Researcher: The target is a peptidase dimerization domain-containing protein from Gammaproteobacteria.

Its sequence is: LAIGVVTAINGASRGIIELTGKAGHAGTTPMDLRRDALAAAAEIILAVERRARAEPELVATVGHIETPGGAGNTVPGKVQMTLDLRSP

The starting minibinder is: QTNTFIVDLRGLGEQAEAALEALRILMENPPKHQGVVRDIAYAFLRRVRRDLRRAGHLSPEIDRMVDRLFAQVDEAAARLAKGERVLSPDQ

The predicted pose of the binder on its target:
Amino acid sequence: LAIGVVTAINGASRGIIELTGKAGHAGTTPMDLRRDALAAAAEIILAVERRARAEPELVATVGHIETPGGAGNTVPGKVQMTLDLRSP
Amino acid sequence: QTNTFIVDLRGLGEQAEAALEALRILMENPPKHQGVVRDIAYAFLRRVRRDLRRAGHLSPEIDRMVDRLFAQVDEAAARLAKGERVLSPDQ
């Protein structure tokens, strides 16, 4: 078994995705008037996973997500999540 | 190196700034990562259009603006695939 020196691997990208919608009370905000930041984040997360599965040797991770000021009875108006992309 | 993608669902004017930020990030990433950034921009624009339609705020003028933002994402991706030859005036 041999150990080799790996020359610099170019291809790590890291970032923060911040989504801003409009917070509202979950019981009184009609569905067709919502600007739900967490629902938008879910669509983005699935798009990230779908692209990574389609690209050879690409890995993509949303490793942390939060809804600042969020509550169970509130349509989220803000989401912050991390994105980590790596490839050879 | 950390890049921040800011997406704003509150107003149409701010959506132009979000699209420009997505294009800037697309141009700065390695080619394999550009597909992810492009797909993030697509998902955002599709969501914006859908939310506007549900709320009854998707006028033909606004719908055309969303179409132009999609085209800007596509144009940036095409430029990166061709090595940005259009940006080199002497080339």
């Amino acid at each position: 078994l041999a150990i080799g020196v790996v020359t610099a691997i170019n291809g790590a990208s890291r970032g923060i995705i911040e989504l801003t919608g409009k917070a509202g009370h979950a019981g009184t905000t009609p569905m067709d008037l919502r600007r739900d930041a967490l629902a938008a984040a879910a669509e983005i997360i699935l798009a990230v996973e779908r692209r990574a599965r389609a690209e050879p040797e690409l890995v993509a991770t949303v490793g942390h997500i939060e809804t600042p000021g969020g509550a169970g009875n509130t349509v989220p108006g803000k989401v912050q999540m991390t994105l980590d992309l790596r490839s050879p | 190196q950390t890049n921040t993608f800011i997406v704003d669902l509150r107003g149409l004017g701010e959506q132009a700034e979000a699209a420009l930020e997505a294009l800037r990030i697309l141009m700065e990433n390695p080619p394999k990562h550009q597909g992810v950034v492009r797909d993030i921009a697509y998902a955002f624009l599709r969501r914006v259009r859908r939310d506007l339609r549900r709320a009854g705020h998707l006028s033909p003028e606004i719908d055309r603006m969303v179409d132009r933002l999609f085209a800007q994402v596509d144009e940036a991706a095409a430029r990166l695939a061709k090595g940005e030859r259009v940006l080199s005036p002497d080339q």

Modeller: All structures and outcomes discussed here are computed predictions, not laboratory measurements.

Researcher: The first round makes V7K, R50H and A55L in the binder. Strand residue V7 forms backbone hydrogen bonds with target E18 and T20 and rests against L19. In binder helix 2, R50 salt-bridges target E43, and A55 bonds to the backbone of target D32.

Modeller: The variant ranks far lower than the start, with no reliable placement on the target. A charge beside target L19 or the removal of the salt-bridging arginine could be responsible, but the three effects cannot be separated.

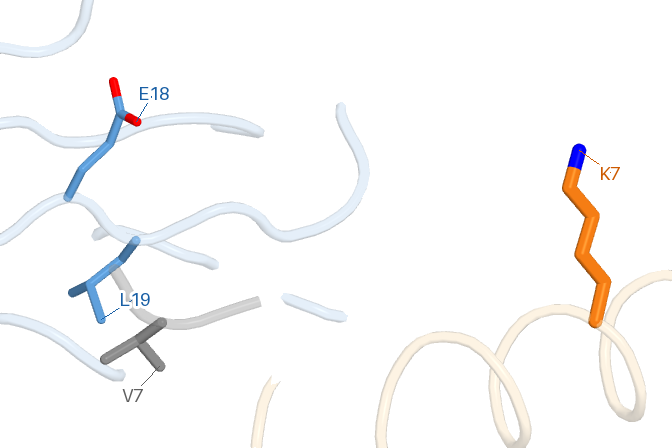
V7K is laid onto the earlier pose near target E18 and L19, with the old side chain gray, the new one orange and target residues blue. Dashes in these pictures mark polar contacts in a single prediction; the discussion ignores those that don't recur across predictions.

Researcher: What about R10Y with I40L? Binder loop residue R10 contacts target T20, G21 and R35, while I40 in helix 2 sits against target I44 and V48.

Modeller: Computed binding goes down, so the start remains the running best. The binder shifts, Y10 leans on target R35, and L40 only grazes the hydrophobic patch around target I44. Leucine's different branching may fit less snugly, though the tyrosine could also be responsible.

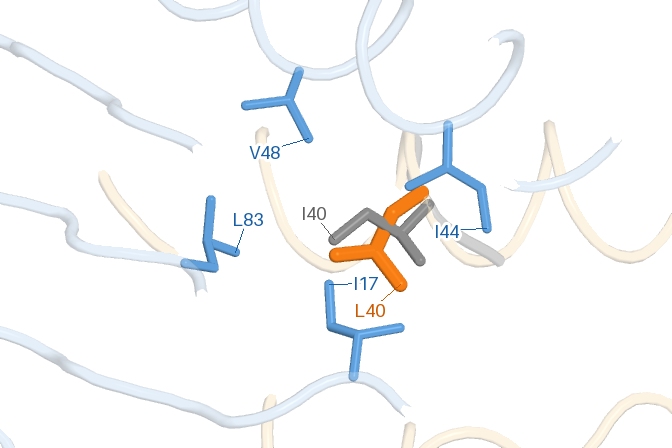
I40L is shown with target I17, I44, V48 and L83.

Researcher: Next come T2D, F5I and A55I. Binder T2, in a loop, touches target G15; strand residue F5 pairs with the backbone of target I16 and E18 and contacts I17; A55 bonds to target D32.

Modeller: This comes out behind the start in the prediction. In a shifted pose, I5 keeps the strand pairing and adds target G4, V5 and V6. However, D2 has no lasting partner, and I55 touches target D32 without the backbone bond. Those losses may outweigh the added packing.

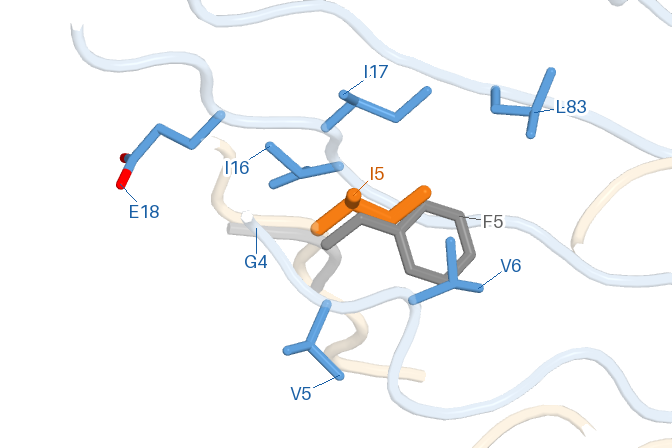
F5I appears among target G4, V5, V6, I16, I17, E18 and L83.

Researcher: And Q1E, L9M and I40K? The binder's terminal Q1 brushes target R14. Its loop residue L9 bonds to the backbone of target T20 and nestles against G21 and A40, while its I40 meets target I44 and V48.

Modeller: The set is computed to be strongly unfavorable, and no dependable pose emerges. Burying lysine against hydrophobic side chains is a plausible cause, although that substitution is not isolated.

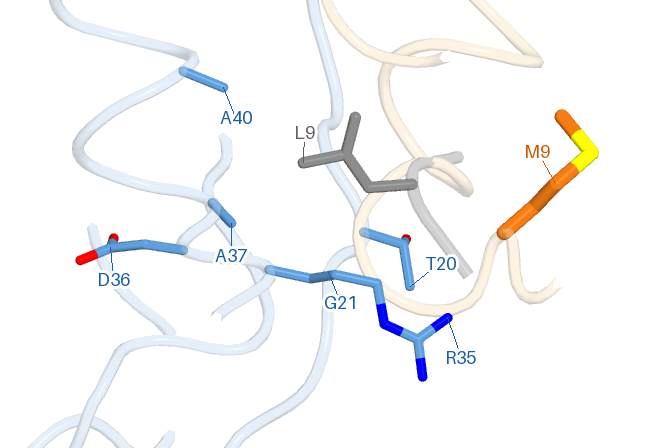
L9M is overlaid on the earlier pose near target T20, G21, A37 and A40.

Researcher: How does V7L fare alone, at the binder strand position beside target L19?

Modeller: It ranks higher and becomes the running best. L7 keeps the backbone bonds to target E18 and T20 and the contact with L19. Elsewhere, binder L9 and D51 gain contacts with target R35, and binder H33 settles against target S13. The longer hydrophobic side chain may seat the strand better, although its own partners are unchanged.

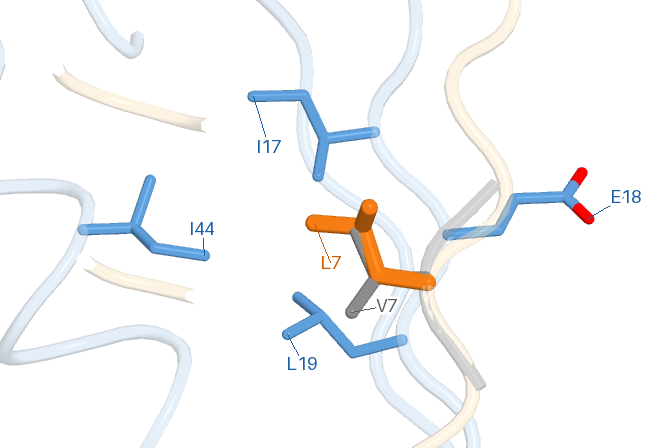
V7L is shown beside target I17, E18, L19 and I44.

Researcher: The next round adds A22S, P30M and H57E. Binder A22, in helix 1, has no persistent target contact; loop residues P30 and H57 only skim target S13 and R35, respectively.

Modeller: Computed binding goes up, and all three are carried forward. M30 now lies against target S13, and E57 forms a salt bridge with target R35, while S22 still lacks a partner. The longer reach of methionine and the new charge pair are both plausible contributors.

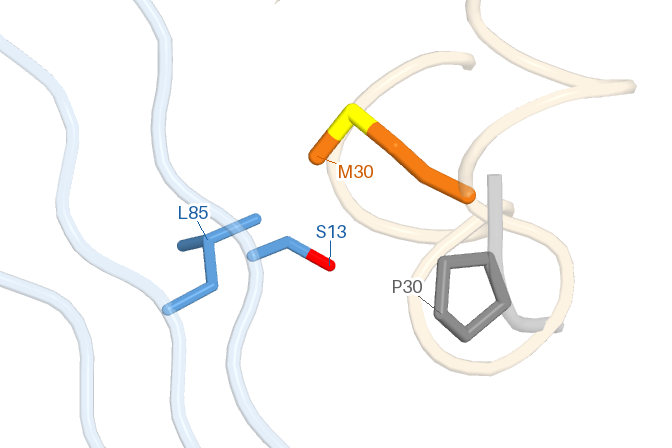
P30M is shown near target S13 and L85, with the old binder laid onto the new pose.

Researcher: What follows from D39K and A55L? In binder helix 2, D39 salt-bridges target R51, and A55 has its backbone bond to target D32.

Modeller: They are predicted to destabilize the complex greatly, leaving no trustworthy pose. Lysine would put a positive charge opposite target R51, which suggests repulsion. Yet A55L also appears in the first round's steep drop, so it may share the blame.

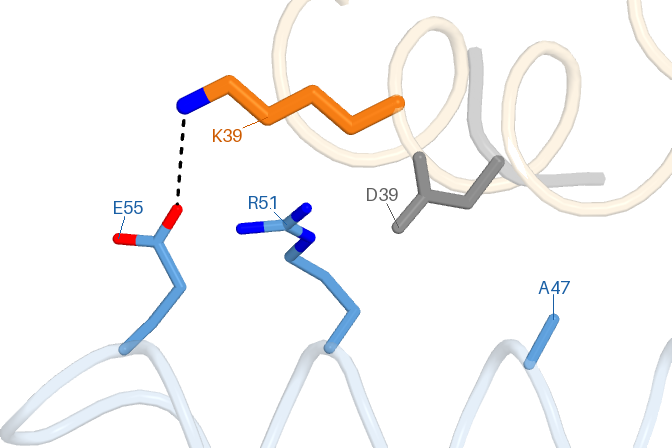
D39K is drawn with target A47, R51 and E55.

Researcher: Then D8N with M30F? Binder strand residue D8 touches target T20, and M30 touches target S13.

Modeller: The prediction is about level, and the running best stays. N8 retains target T20, while F30 spreads across target S13, R14 and L85. Contacts along the binder strand are both gained and lost, perhaps offsetting the ring's wider coverage.

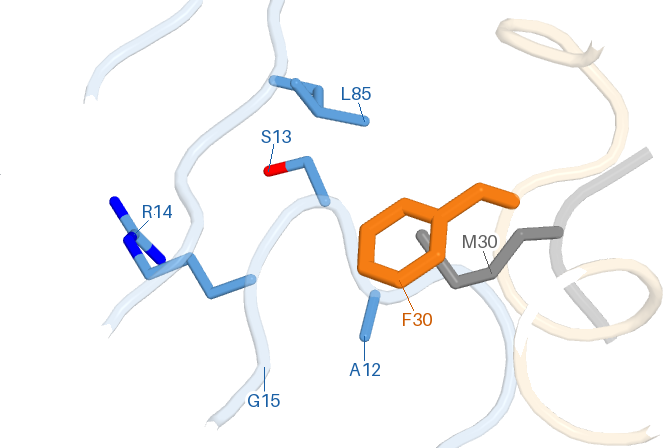
M30F appears with target A12, S13, R14, G15 and L85.

Researcher: Consider G35T, V36Y and L52E, all in binder helix 2. G35 grazes target R51, V36 rests on target R51 and L85, and L52 brushes target R35.

Modeller: The variant ranks lower. T35 hydrogen-bonds to target E55, Y36 extends to target V48, A52, L58 and A60, and E52 salt-bridges target R35. These gains do not explain the drop. Binder N3 and F5 lose contacts with target R14 and L83, so accommodating the added bulk may disturb the strand.

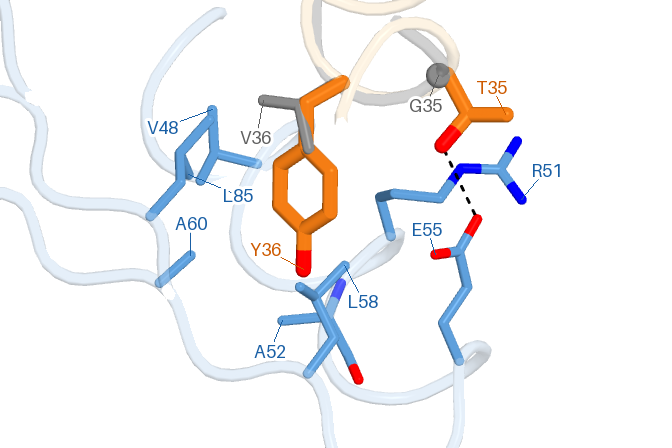
V36Y and G35T are shown with target V48, R51, A52, E55, L58, A60 and L85.

Researcher: What does I6K do? This binder strand residue has only a glancing contact with target E18.

Modeller: Computed binding is essentially unchanged, so the substitution is not kept in this round. K6 also hardly reaches target E18. Opposite charges can be neighbors without forming a salt bridge.

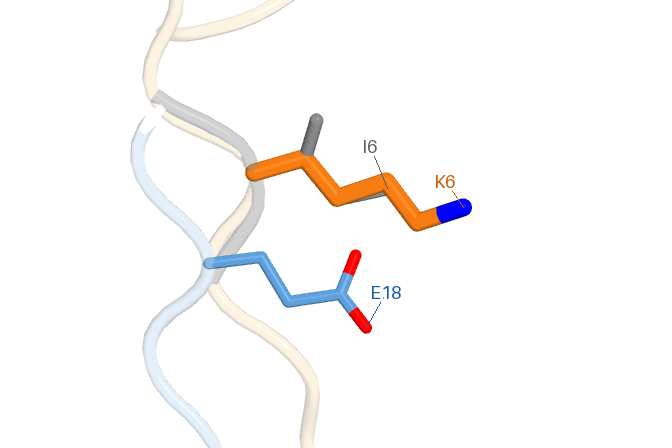
I6K is shown beside target E18.

Researcher: Next are F44Y and L52A in binder helix 2. F44 has no regular target partner, and L52 lightly touches target R35.

Modeller: The pair comes out ahead in the prediction and joins the running best. Y44 still lacks a partner, and A52 remains marginal, so their own contacts offer no explanation. Binder L9 gains target L19 and binder H33 regains packing with target S13, suggesting an indirect adjustment.

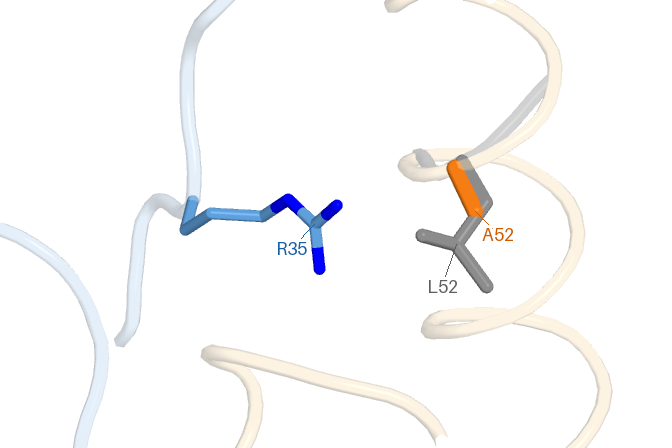
L52A is drawn next to target R35.

Researcher: And F5H alone? Besides its strand pairing, binder F5 now lies against target I17 and L83.

Modeller: That is computed to be unfavorable. H5 holds no lasting contact, even through its backbone, and binder N3 loses its bonds to target R14. The more polar ring probably suits this hydrophobic spot poorly, loosening the nearby strand.

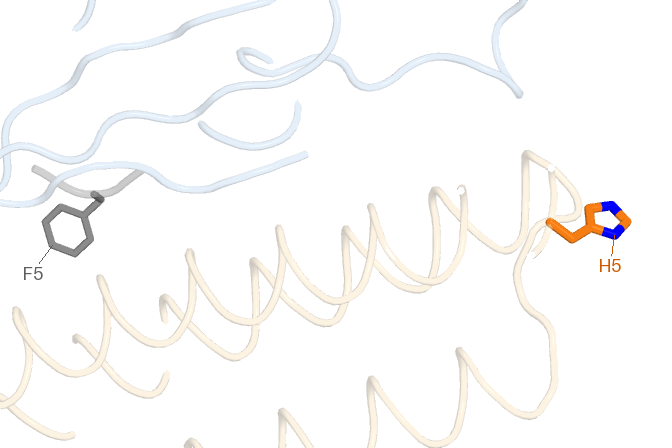
F5H is shown with the old binder laid onto the new pose.

Researcher: Another round combines I6K, P31A and G35L. Binder I6 skims target E18, loop residue P31 has no consistent contact, and G35 skims target R51.

Modeller: Together they are predicted to stabilize the complex, and all are kept. K6 and A31 gain no partners, and L35 merely brushes target R51 and E55, though binder V36 gains target V48. Since I6K alone makes little difference earlier, the other two are likelier contributors. Leucine favors a helix more than glycine does, which might steady helix 2.

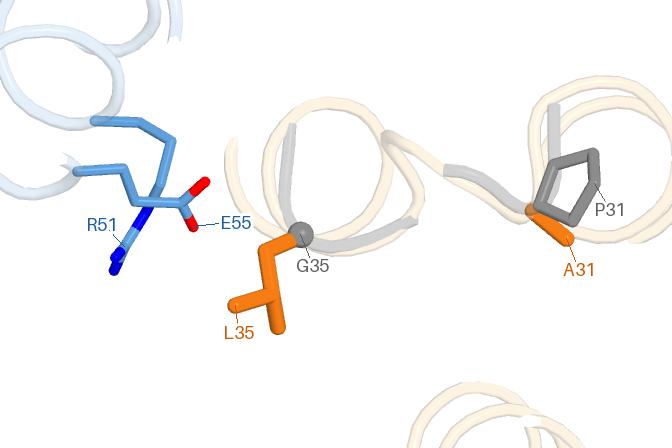
G35L and P31A are shown with target R51 and E55.

Researcher: How about N3I with K32Y? Binder strand residue N3 hydrogen-bonds to the backbone of target R14 and I16; loop residue K32 does so with target S87 and P88.

Modeller: Computed binding goes down sharply. I3 keeps only the pairing with target I16, and Y32 trades its bonds for contact with target I9. Both original side chains can donate hydrogen bonds to the target backbone, and hydrophobic contact seems a poor replacement, though either loss could dominate.

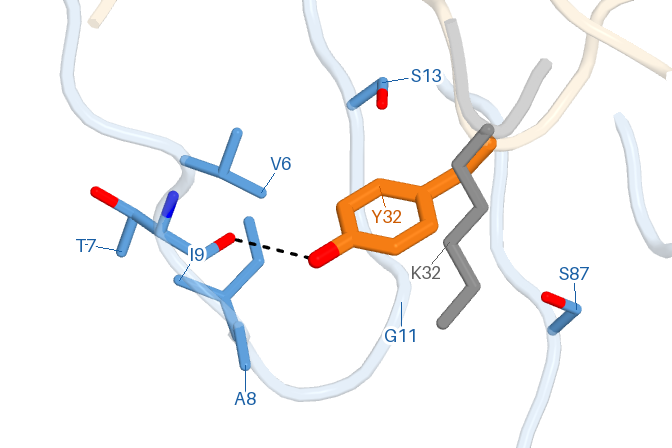
K32Y appears with nearby target residues including I9, G11, S13 and S87.

Researcher: Then F5V and K6R? On the binder strand, F5 contacts target I17 and L83, while K6 scarcely meets target E18.

Modeller: The variant ranks about the same, leaving the running best in place. V5 preserves the backbone pairing but loses the hydrophobic contacts, and R6 salt-bridges target E18. The new charge pair may compensate for the lost packing.

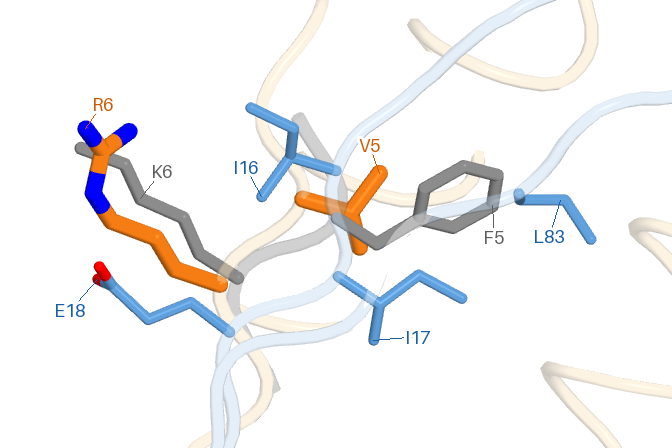
F5V and K6R are drawn with target I16, I17, E18 and L83.

Researcher: What of R10K and I40M? Binder R10 lies along the target loop at T20, G21 and K22, and binder I40 sits on target I44 and V48.

Modeller: They come out behind in the prediction. K10 loses target T20. M40 additionally reaches target I17 and L83, but binder F5 loses L83, so methionine may compete for that space. Isoleucine's shape may fit best, although every replacement here comes with other substitutions.

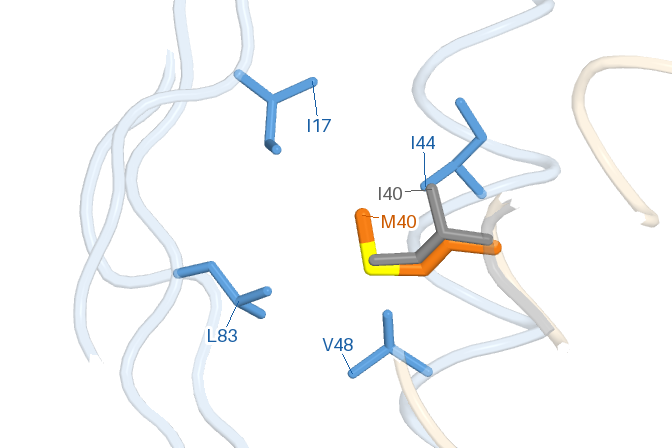
I40M is shown among target I17, I44, V48 and L83.

Researcher: And A43D? This small residue in binder helix 2 rests against target I44.

Modeller: It ranks far lower. The binder adopts a different pose, where D43 touches target A47 and salt-bridges target R50. A carboxylate is probably too costly to bury against target I44, and the new salt bridge does not appear to make up for the displacement.

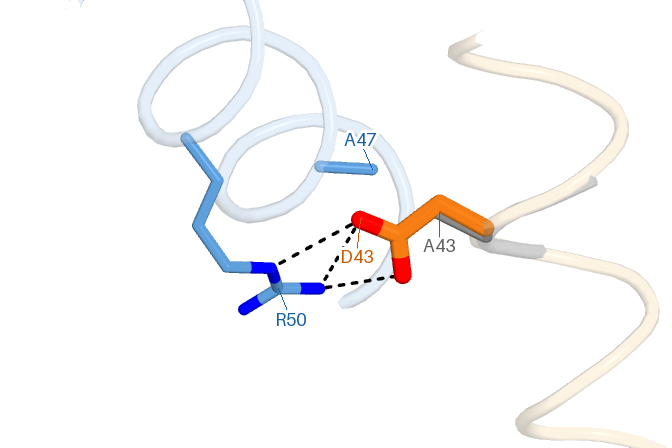
A43D is shown near target A47 and R50, with the old binder laid onto the new pose.

Researcher: Which design is best overall?

Modeller: The one carrying V7L, A22S, P30M, H57E, F44Y, L52A, I6K, P31A and G35L. It ranks far higher than the start, and its interface is predicted with confidence.

Its sequence is: QTNTFKLDLRGLGEQAEAALESLRILMENMAKHQLVVRDIAYAYLRRVRRDARRAGELSPEIDRMVDRLFAQVDEAAARLAKGERVLSPDQ

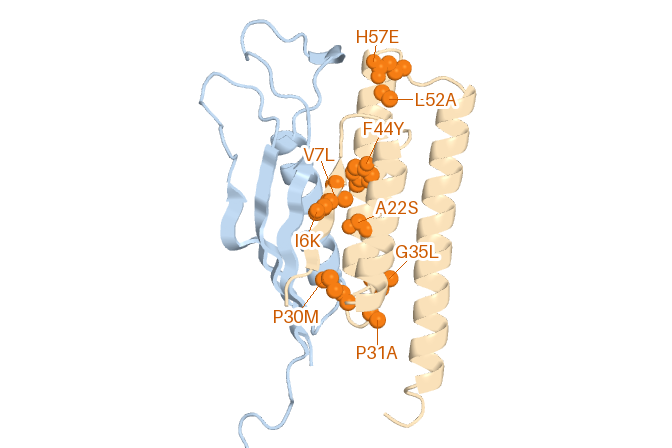
The final complex has the target in pale blue, the binder in pale orange and the side chains that differ from the start as orange spheres.

Researcher: What does this target want from a binder?

Modeller: The predictions favor a binder strand paired with the backbone of target R14, I16, E18 and T20, with hydrogen-bonding N3 and hydrophobic F5 and L7, followed by L9 and R10 against the target loop. Valine at binder position 5 is tolerated alongside R6. In the binder loop before helix 2, they favor M30 against target S13, with K32 and H33 supplying hydrogen bonds around target S13, S87 and P88.

On binder helix 2, they favor compact nonpolar V36, I40 and A43 over target I44, V48 and L85. Complementary charges surround that patch: binder D39 faces target R51, binder R47 and R50 face target E43, and binder E57 faces target R35.

The clearest things to avoid in the binder are aspartate at position 43 and histidine at position 5. With less certainty, because the substitutions come in groups, the predictions also disfavor lysine at 7, 39 or 40, bulkier residues at 36 or 55, and giving up the hydrogen bonds at 3 and 32.